# Mutating a nanobody against a plasmid stabilization protein

The target is a plasmid stabilization protein from Pseudomonadota: MSHIKLSGRARGDIIQLYDFLAQFDLTVADNGNDAIIAGLEYLEAHPHSGAPVEDRPNVRKSIVAFGASGYLIFHKRYDKMDTNLIARIIHQKEWYDARTIGLAEEKIEEIQLN

The starting binder is a nanobody (VHH): QVQLQESGGGLVQPGGSLRLSCAASGFIFDDYRNYWVRQAPEKGLEWVSTIRGSRNFRYYKDSVKGRFTVSRDNAKNTLYLQMNSLKPEDAAQYYCARRDRGSPGIDYRGQGTQVTVSS

The two are predicted to dock like this:
């Protein structure tokens, strides 16, 4: 199994996505959270999976199906460490809406593997 | 058989603290999603906090963030809720609960423990 490391922002993304939904529908929040965790487990088992991100050669995005839209997991591969750093986890609609108006790159920041 | 037993409730003044405990038997907390929920008179059940065994994530309702801390002691099979800076709106019957994977919702909860906040 390859290693997964959650950046502080990705950990915050997971928490924020859950905390918001849980106040309205705990079952929906739980199911979305389970889908995200399963996506991370899939990446541990398939460390080179995901689609490339334009203009970011070491970044990939993995799709997590949930509801009508789902989530994107953005991850950086560090082969020497056998590690995937999880940079962000973003609702799919939010990501593509941001790309339409040219703000998507702000959601992906370079984070050092420590 | 699954059992959950809450304790640690009581009467406290605004700004005070309480620590709730939930002793479990018949299952291991680490395998399940565990919750604290509460119910005030004439209100529905309200989610307070979640702790997930996998990757040890902790989640909180916005109004309790920074004041409440959920934790788990696997050796004692016990879930805790440390409640600081208590407010009158926190007064409720507090329940420890769990959800089995694949369940449509909470499948077990205890009898609850009463938290009263008054001057």
């Amino acid at each position: 199994m390859s290693h997964i490391k959650l950046s502080g922002r990705a950990r915050g993304d997971i928490i924020q996505l859950y905390d918001f939904l849980a106040q309205f529908d705990l079952t929906v929040a739980d199911n979305g959270n389970d889908a995200i965790i399963a996506g991370l487990e899939y990446l541990e088992a398939h460390p080179h999976s995901g689609a490339p991100v334009e203009d970011r050669p070491n970044v990939r995005k993995s799709i997590v199906a949930f509801g009508a839209s789902g989530y994107l997991i953005f991850h950086k591969r560090y082969d020497k460490m056998d590690t995937n750093l999880i940079a962000r986890i973003i609702h799919q609609k939010e990501w593509y809406d941001a790309r339409t108006i040219g703000l998507a790159e702000e959601k992906i920041e370079e984070i050092q593997l420590n | 058989q699954v059992q959950l037993q809450e304790s640690g409730g009581g009467l406290v003044q605004p700004g005070g603290s309480l620590r709730l405990s939930c002793a479990a038997s018949g299952f291991i907390f680490d395998d399940y999603r565990n919750y604290w929920v509460r119910q005030a008179p004439e209100k529905g059940l309200e989610w307070v906090s979640t702790i997930r065994g996998s990757r040890n994530f902790r989640y909180y309702k916005d109004s309790v963030k920074g004041r409440f801390t959920v934790s788990r002691d696997n050796a004692k099979n016990t879930l805790y809720l440390q409640m600081n800076s208590l407010k009158p709106e926190d007064a409720a019957q507090y329940y420890c609960a769990r959800r089995d994977r694949g369940s449509p919702g909470i499948d077990y909860r205890g009898q609850g423990t009463q938290v009263t906040v008054s001057s």

The site is mostly helical. Target L6, I14, I15, Y18, A22 and L26 offer nonpolar surface, while D19, D30, D34, E41 and E44 supply negative charge. The nanobody meets it with all three CDR loops and part of its framework. Residues are numbered sequentially along each chain, not by an antibody convention.

All structures here are computer models, and every effect on binding is predicted from them rather than measured. Each mutant is made from, and compared with, the best design so far, called the reference.

## 1. S54->M

S54->M, in CDR2, is predicted to be neutral, so the starting design remains the reference. Serine only grazes target I37, and the longer methionine finds no lasting partner. Binder R55 loses its salt bridge to target E44, and binder R99 its hydrogen bond to target N31, at no evident net cost.

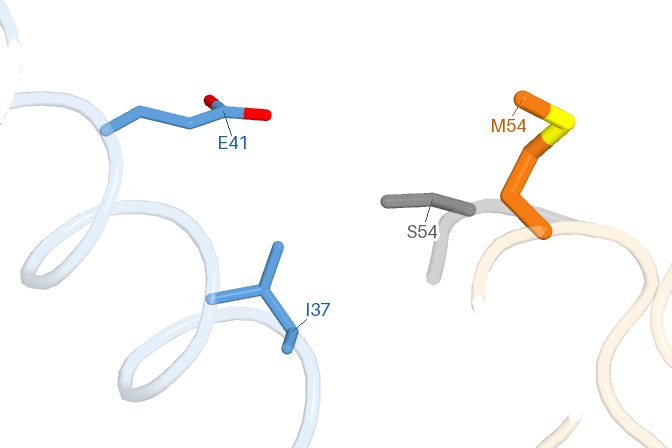
S54->M, with the old side chain in gray, the new one in orange, and target I37 and E41 in blue. The close-ups each come from a single predicted structure, whose polar contacts are dashed; the discussion ignores those that don't recur across predictions.

## 2. S54->R

With S54->R, the nanobody is predicted to bind more weakly. Arginine forms salt bridges with target E41 and E44, which serine does not reach, but binder R33 loses its hydrogen bond and packing with target N33. The new charge pairs may be worth less than the contacts that disappear.

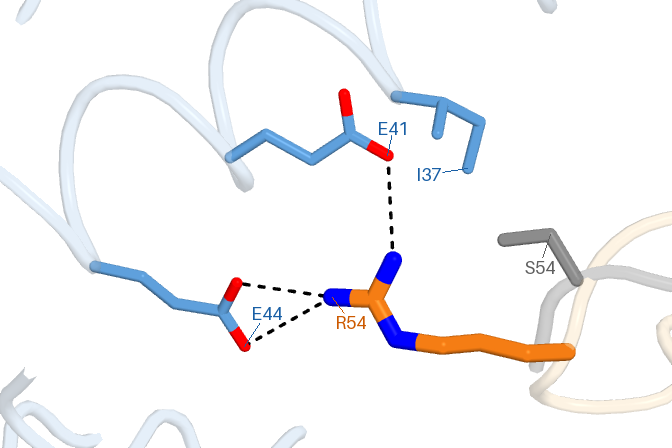
S54->R with target I37, E41 and E44.

## 3. F57->E

The CDR2 mutation F57->E is predicted to be severely damaging. Phenylalanine rests against target L6, R11, I14 and I15, whereas the mutant cannot be placed reliably on the target. A carboxylate is probably a poor substitute for a ring on this largely nonpolar patch.

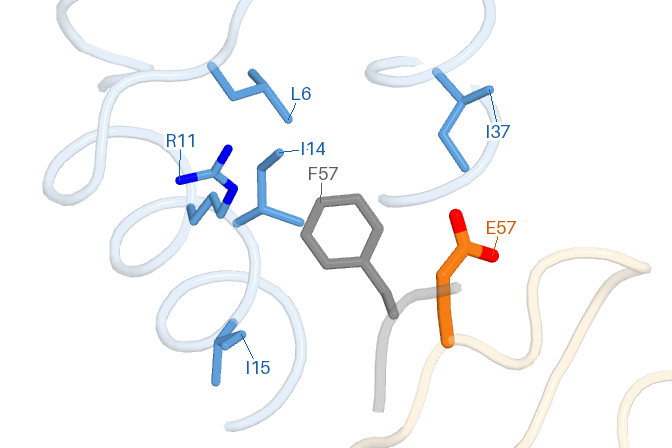
F57->E with target L6, R11, I14, I15 and I37.

## 4. T50->M

T50->M, also in CDR2, comes out far behind in the prediction. Threonine lies against target Y18 and hydrogen-bonds to it. Methionine is longer and has no hydroxyl, and either difference could matter, but the mutant's model is too uncertain to tell.

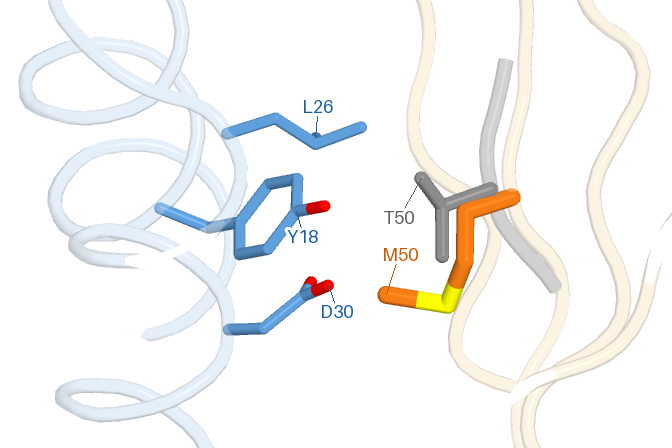
T50->M with target Y18, L26 and D30.

## 5. F57->Y

F57->Y is predicted to be deleterious. Of phenylalanine's target partners, tyrosine keeps only I14, suggesting that the patch accommodates the added hydroxyl poorly. Binder Y32 gains packing and a hydrogen bond with target D34, but the hydrogen bonds from binder R99 to target N31 and from the binder's P104 backbone to target T27 are lost.

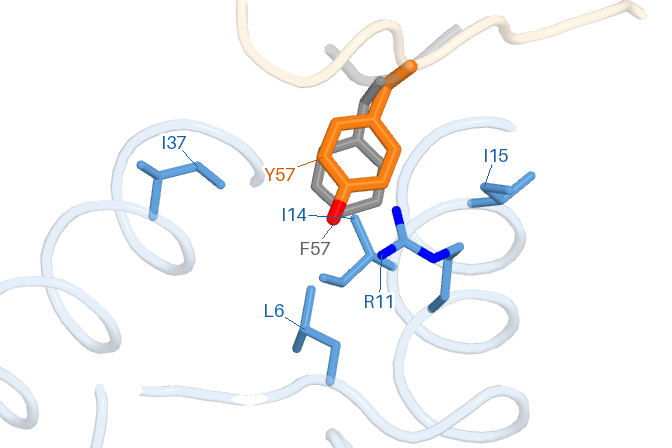
F57->Y with target L6, R11, I14, I15 and I37.

## 6. D100->K

The CDR3 mutant D100->K is predicted to bind more tightly and becomes the reference, so later mutants carry K100. Neither aspartate nor lysine makes a persistent contact with the target, but the neighboring binder residue R99 gains a salt bridge to target D34. The benefit appears indirect: replacing a negative charge with a positive one may suit a loop that faces an acidic surface.

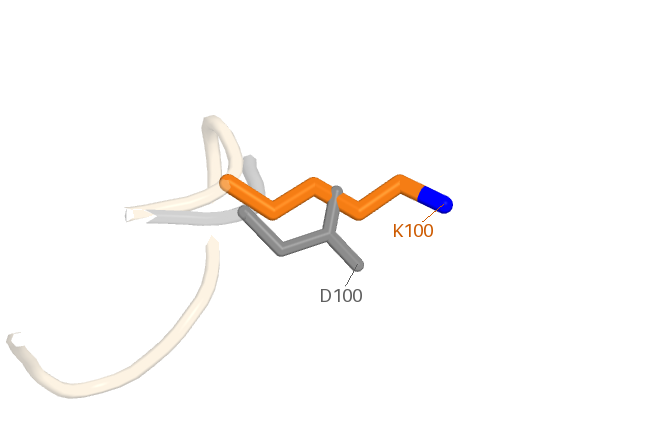
D100->K, with no target residue near enough to be drawn.

## 7. T50->W

T50->W is predicted to be highly deleterious. In place of threonine's close fit with target Y18, the model offers no trustworthy bound arrangement. Taken with the methionine result, this suggests that the position has little room for a large side chain, needs its hydroxyl, or both.

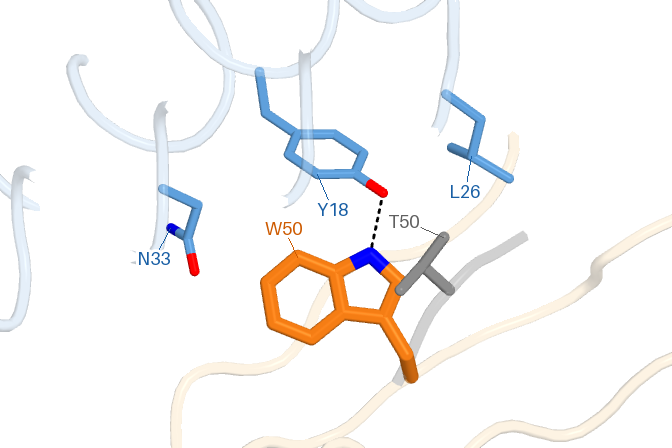
T50->W with target Y18, L26 and N33.

## 8. Y35->F

In CDR1, Y35->F comes out behind in the prediction. Tyrosine lies against target L26 and D30 and hydrogen-bonds to D30. Phenylalanine retains only L26, against which binder I106 also gains packing. Because the mutation removes just the hydroxyl, the lost link to D30 is the likely cause.

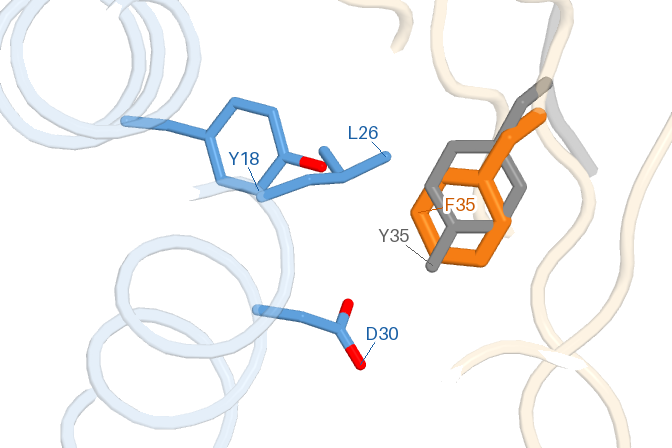
Y35->F with target Y18, L26 and D30.

## 9. R58->V

The CDR2 mutant R58->V is predicted to bind more weakly. Arginine merely brushes target I15, and valine has no stable contact, so the contacts do little to explain the result.

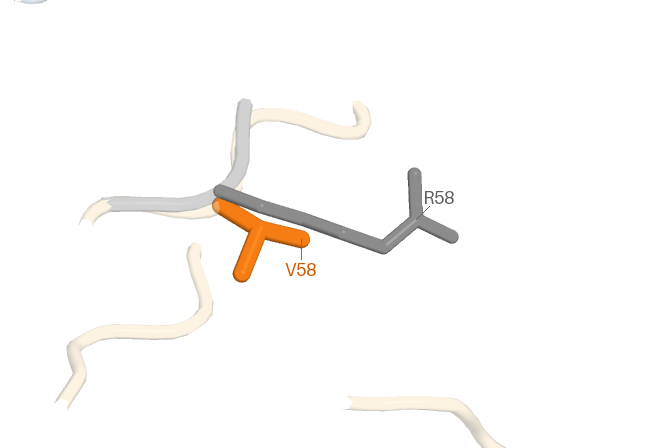
R58->V, with no target residue within drawing distance.

## 10. F57->R

F57->R falls far behind the reference in the prediction. Where phenylalanine covers target L6, R11, I14 and I15, arginine yields no dependable model of the complex. A positive charge thus seems as unwelcome on this patch as a negative one.

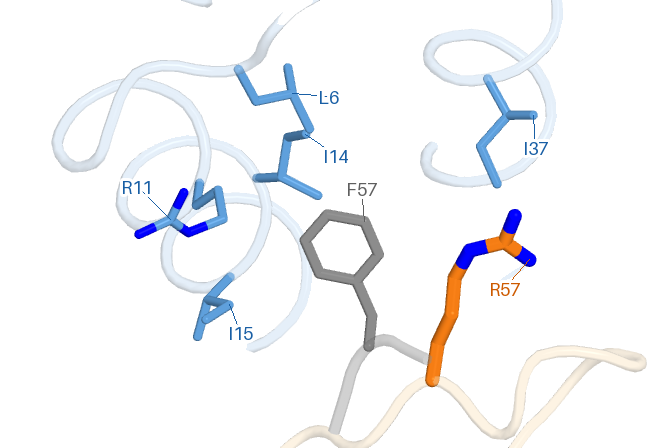
F57->R with target L6, R11, I14, I15 and I37.

## 11. R58->I

R58->I is predicted to be very damaging. Isoleucine gives up arginine's faint touch on target I15, and the backbone hydrogen bond between binder Y60 and target D19 disappears. Valine and isoleucine are both uncharged and branched at the beta carbon, so either property might unsettle this stretch of the binder, between the contact residues F57 and Y59.

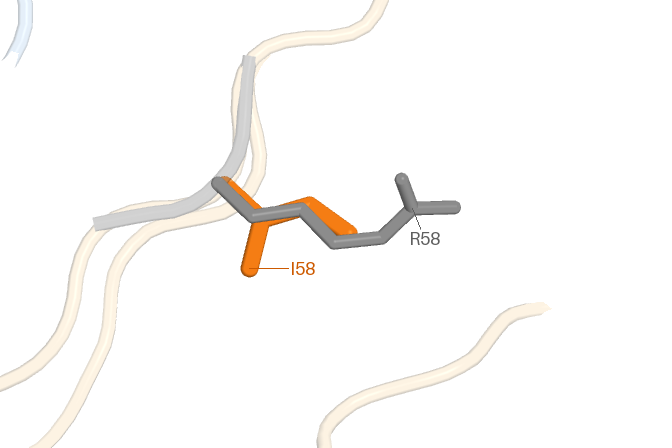
R58->I, with no target residue close enough to show.

## 12. F57->D

With F57->D, the nanobody is predicted to bind much more weakly. Aspartate holds none of the ring's contacts with target L6, R11, I14 and I15, and binder R55 loses its salt bridge to target E44. A short, charged side chain presumably cannot cover this nonpolar surface.

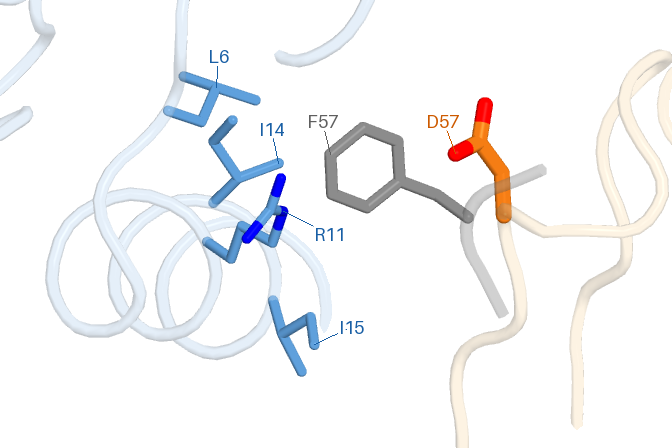
F57->D with target L6, R11, I14 and I15.

## 13. F57->Y with K100 present

F57->Y, now made in the reference carrying K100, comes out far behind in the prediction. Phenylalanine's packing gives way to glancing contact with target L6 and I37, and the salt bridge from binder R55 to target E44 is lost. In both backgrounds, keeping an aromatic ring appears insufficient once it bears a polar tip.

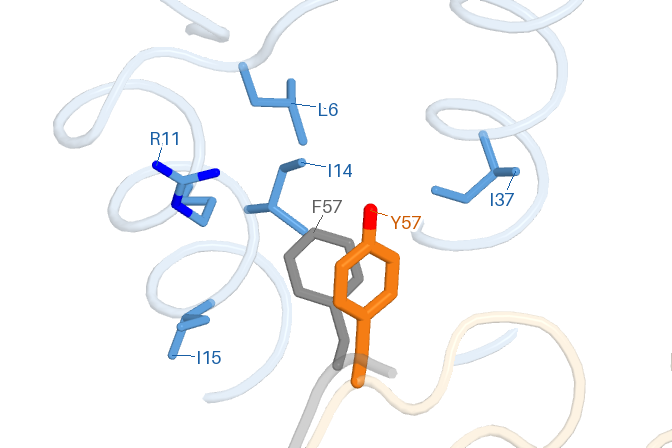
F57->Y with target L6, R11, I14, I15 and I37.

## 14. R101->G

R101->G, in CDR3, is predicted to be tolerated but brings no gain, so R101 stays. Arginine only skims target D34, A38 and E41, and glycine makes no lasting contact. Binder I106 gains packing against target L26, while binder R99 loses its salt bridge to target D34. These changes may offset each other, or that bridge may not be the main benefit of K100.

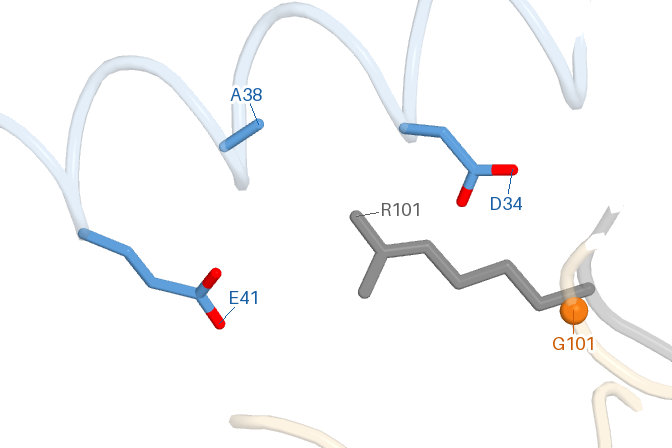
R101->G with target D34, A38 and E41.

## 15. Y35->I

Y35->I is predicted to be strongly deleterious. Like phenylalanine, isoleucine keeps contact with target L26 but loses both the packing and the hydrogen bond with D30. Its larger penalty suggests that the ring's shape matters as well as the hydroxyl.

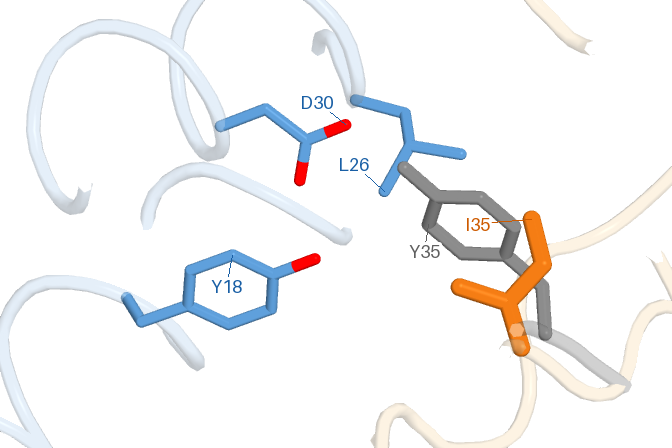
Y35->I with target Y18, L26 and D30.

## 16. R55->E

The CDR2 charge reversal R55->E is predicted to be advantageous, and this mutant becomes the reference. Arginine's salt bridge with target E44 is replaced by only a marginal contact between glutamate and target R11. Attraction to R11 may help, but so slight a contact does not fully explain the gain.

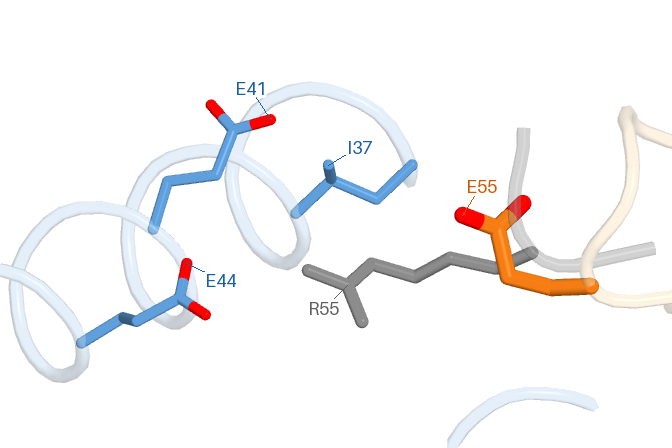
R55->E with target I37, E41 and E44.

## The resulting design

The best design overall carries R55->E and D100->K: QVQLQESGGGLVQPGGSLRLSCAASGFIFDDYRNYWVRQAPEKGLEWVSTIRGSENFRYYKDSVKGRFTVSRDNAKNTLYLQMNSLKPEDAAQYYCARRKRGSPGIDYRGQGTQVTVSS

It is predicted to bind more tightly than the starting nanobody, with moderate confidence in the modelled interface. In that model, binder N56 makes a backbone hydrogen bond to target R11, and binder R101 forms a salt bridge with target E41. Binder R52, originally paired with target D34, now hydrogen-bonds to N33 and lies against I37. The packing of binder F57 narrows to target R11 and I14.

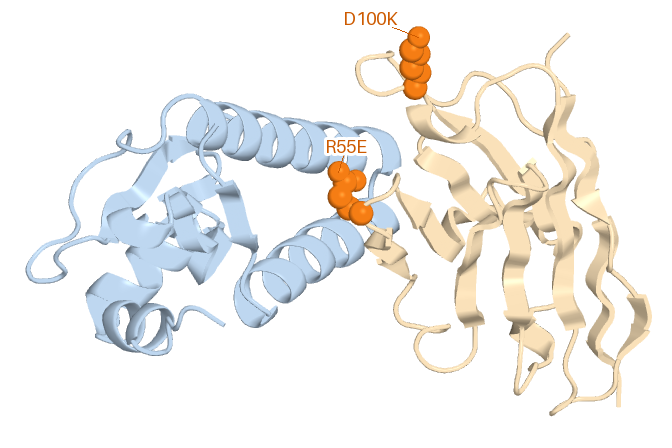
The whole final complex, with the target in pale blue, the binder in pale orange, and the side chains from R55->E and D100->K as orange spheres.

## What this target wants from a binder

The predictions favor phenylalanine at binder position 57, on the patch around target I14; small, hydroxyl-bearing threonine at 50, against target Y18; and tyrosine at 35, spanning target L26 and D30. They also favor arginine at 58, despite its minimal contact.

Binder R33 and R99 pair with target D30 and D34, binder W47 and Y59 cover the helix around target Y18, and framework residues Y60, K61, D62 and K65 engage target D19 and Q23. These positions are never mutated, so their importance rests on modelled contacts alone.

The predicted gains come from lysine at 100 and glutamate at 55, neither of which grips the target directly. The predictions argue against charge or an added hydroxyl at 57, bulk at 50, loss of the phenol at 35, and beta-branched nonpolar residues at 58. They also caution against pursuing salt bridges for their own sake: arginine at 54 creates them and comes out behind, while glutamate at 55 gives one up and comes out ahead.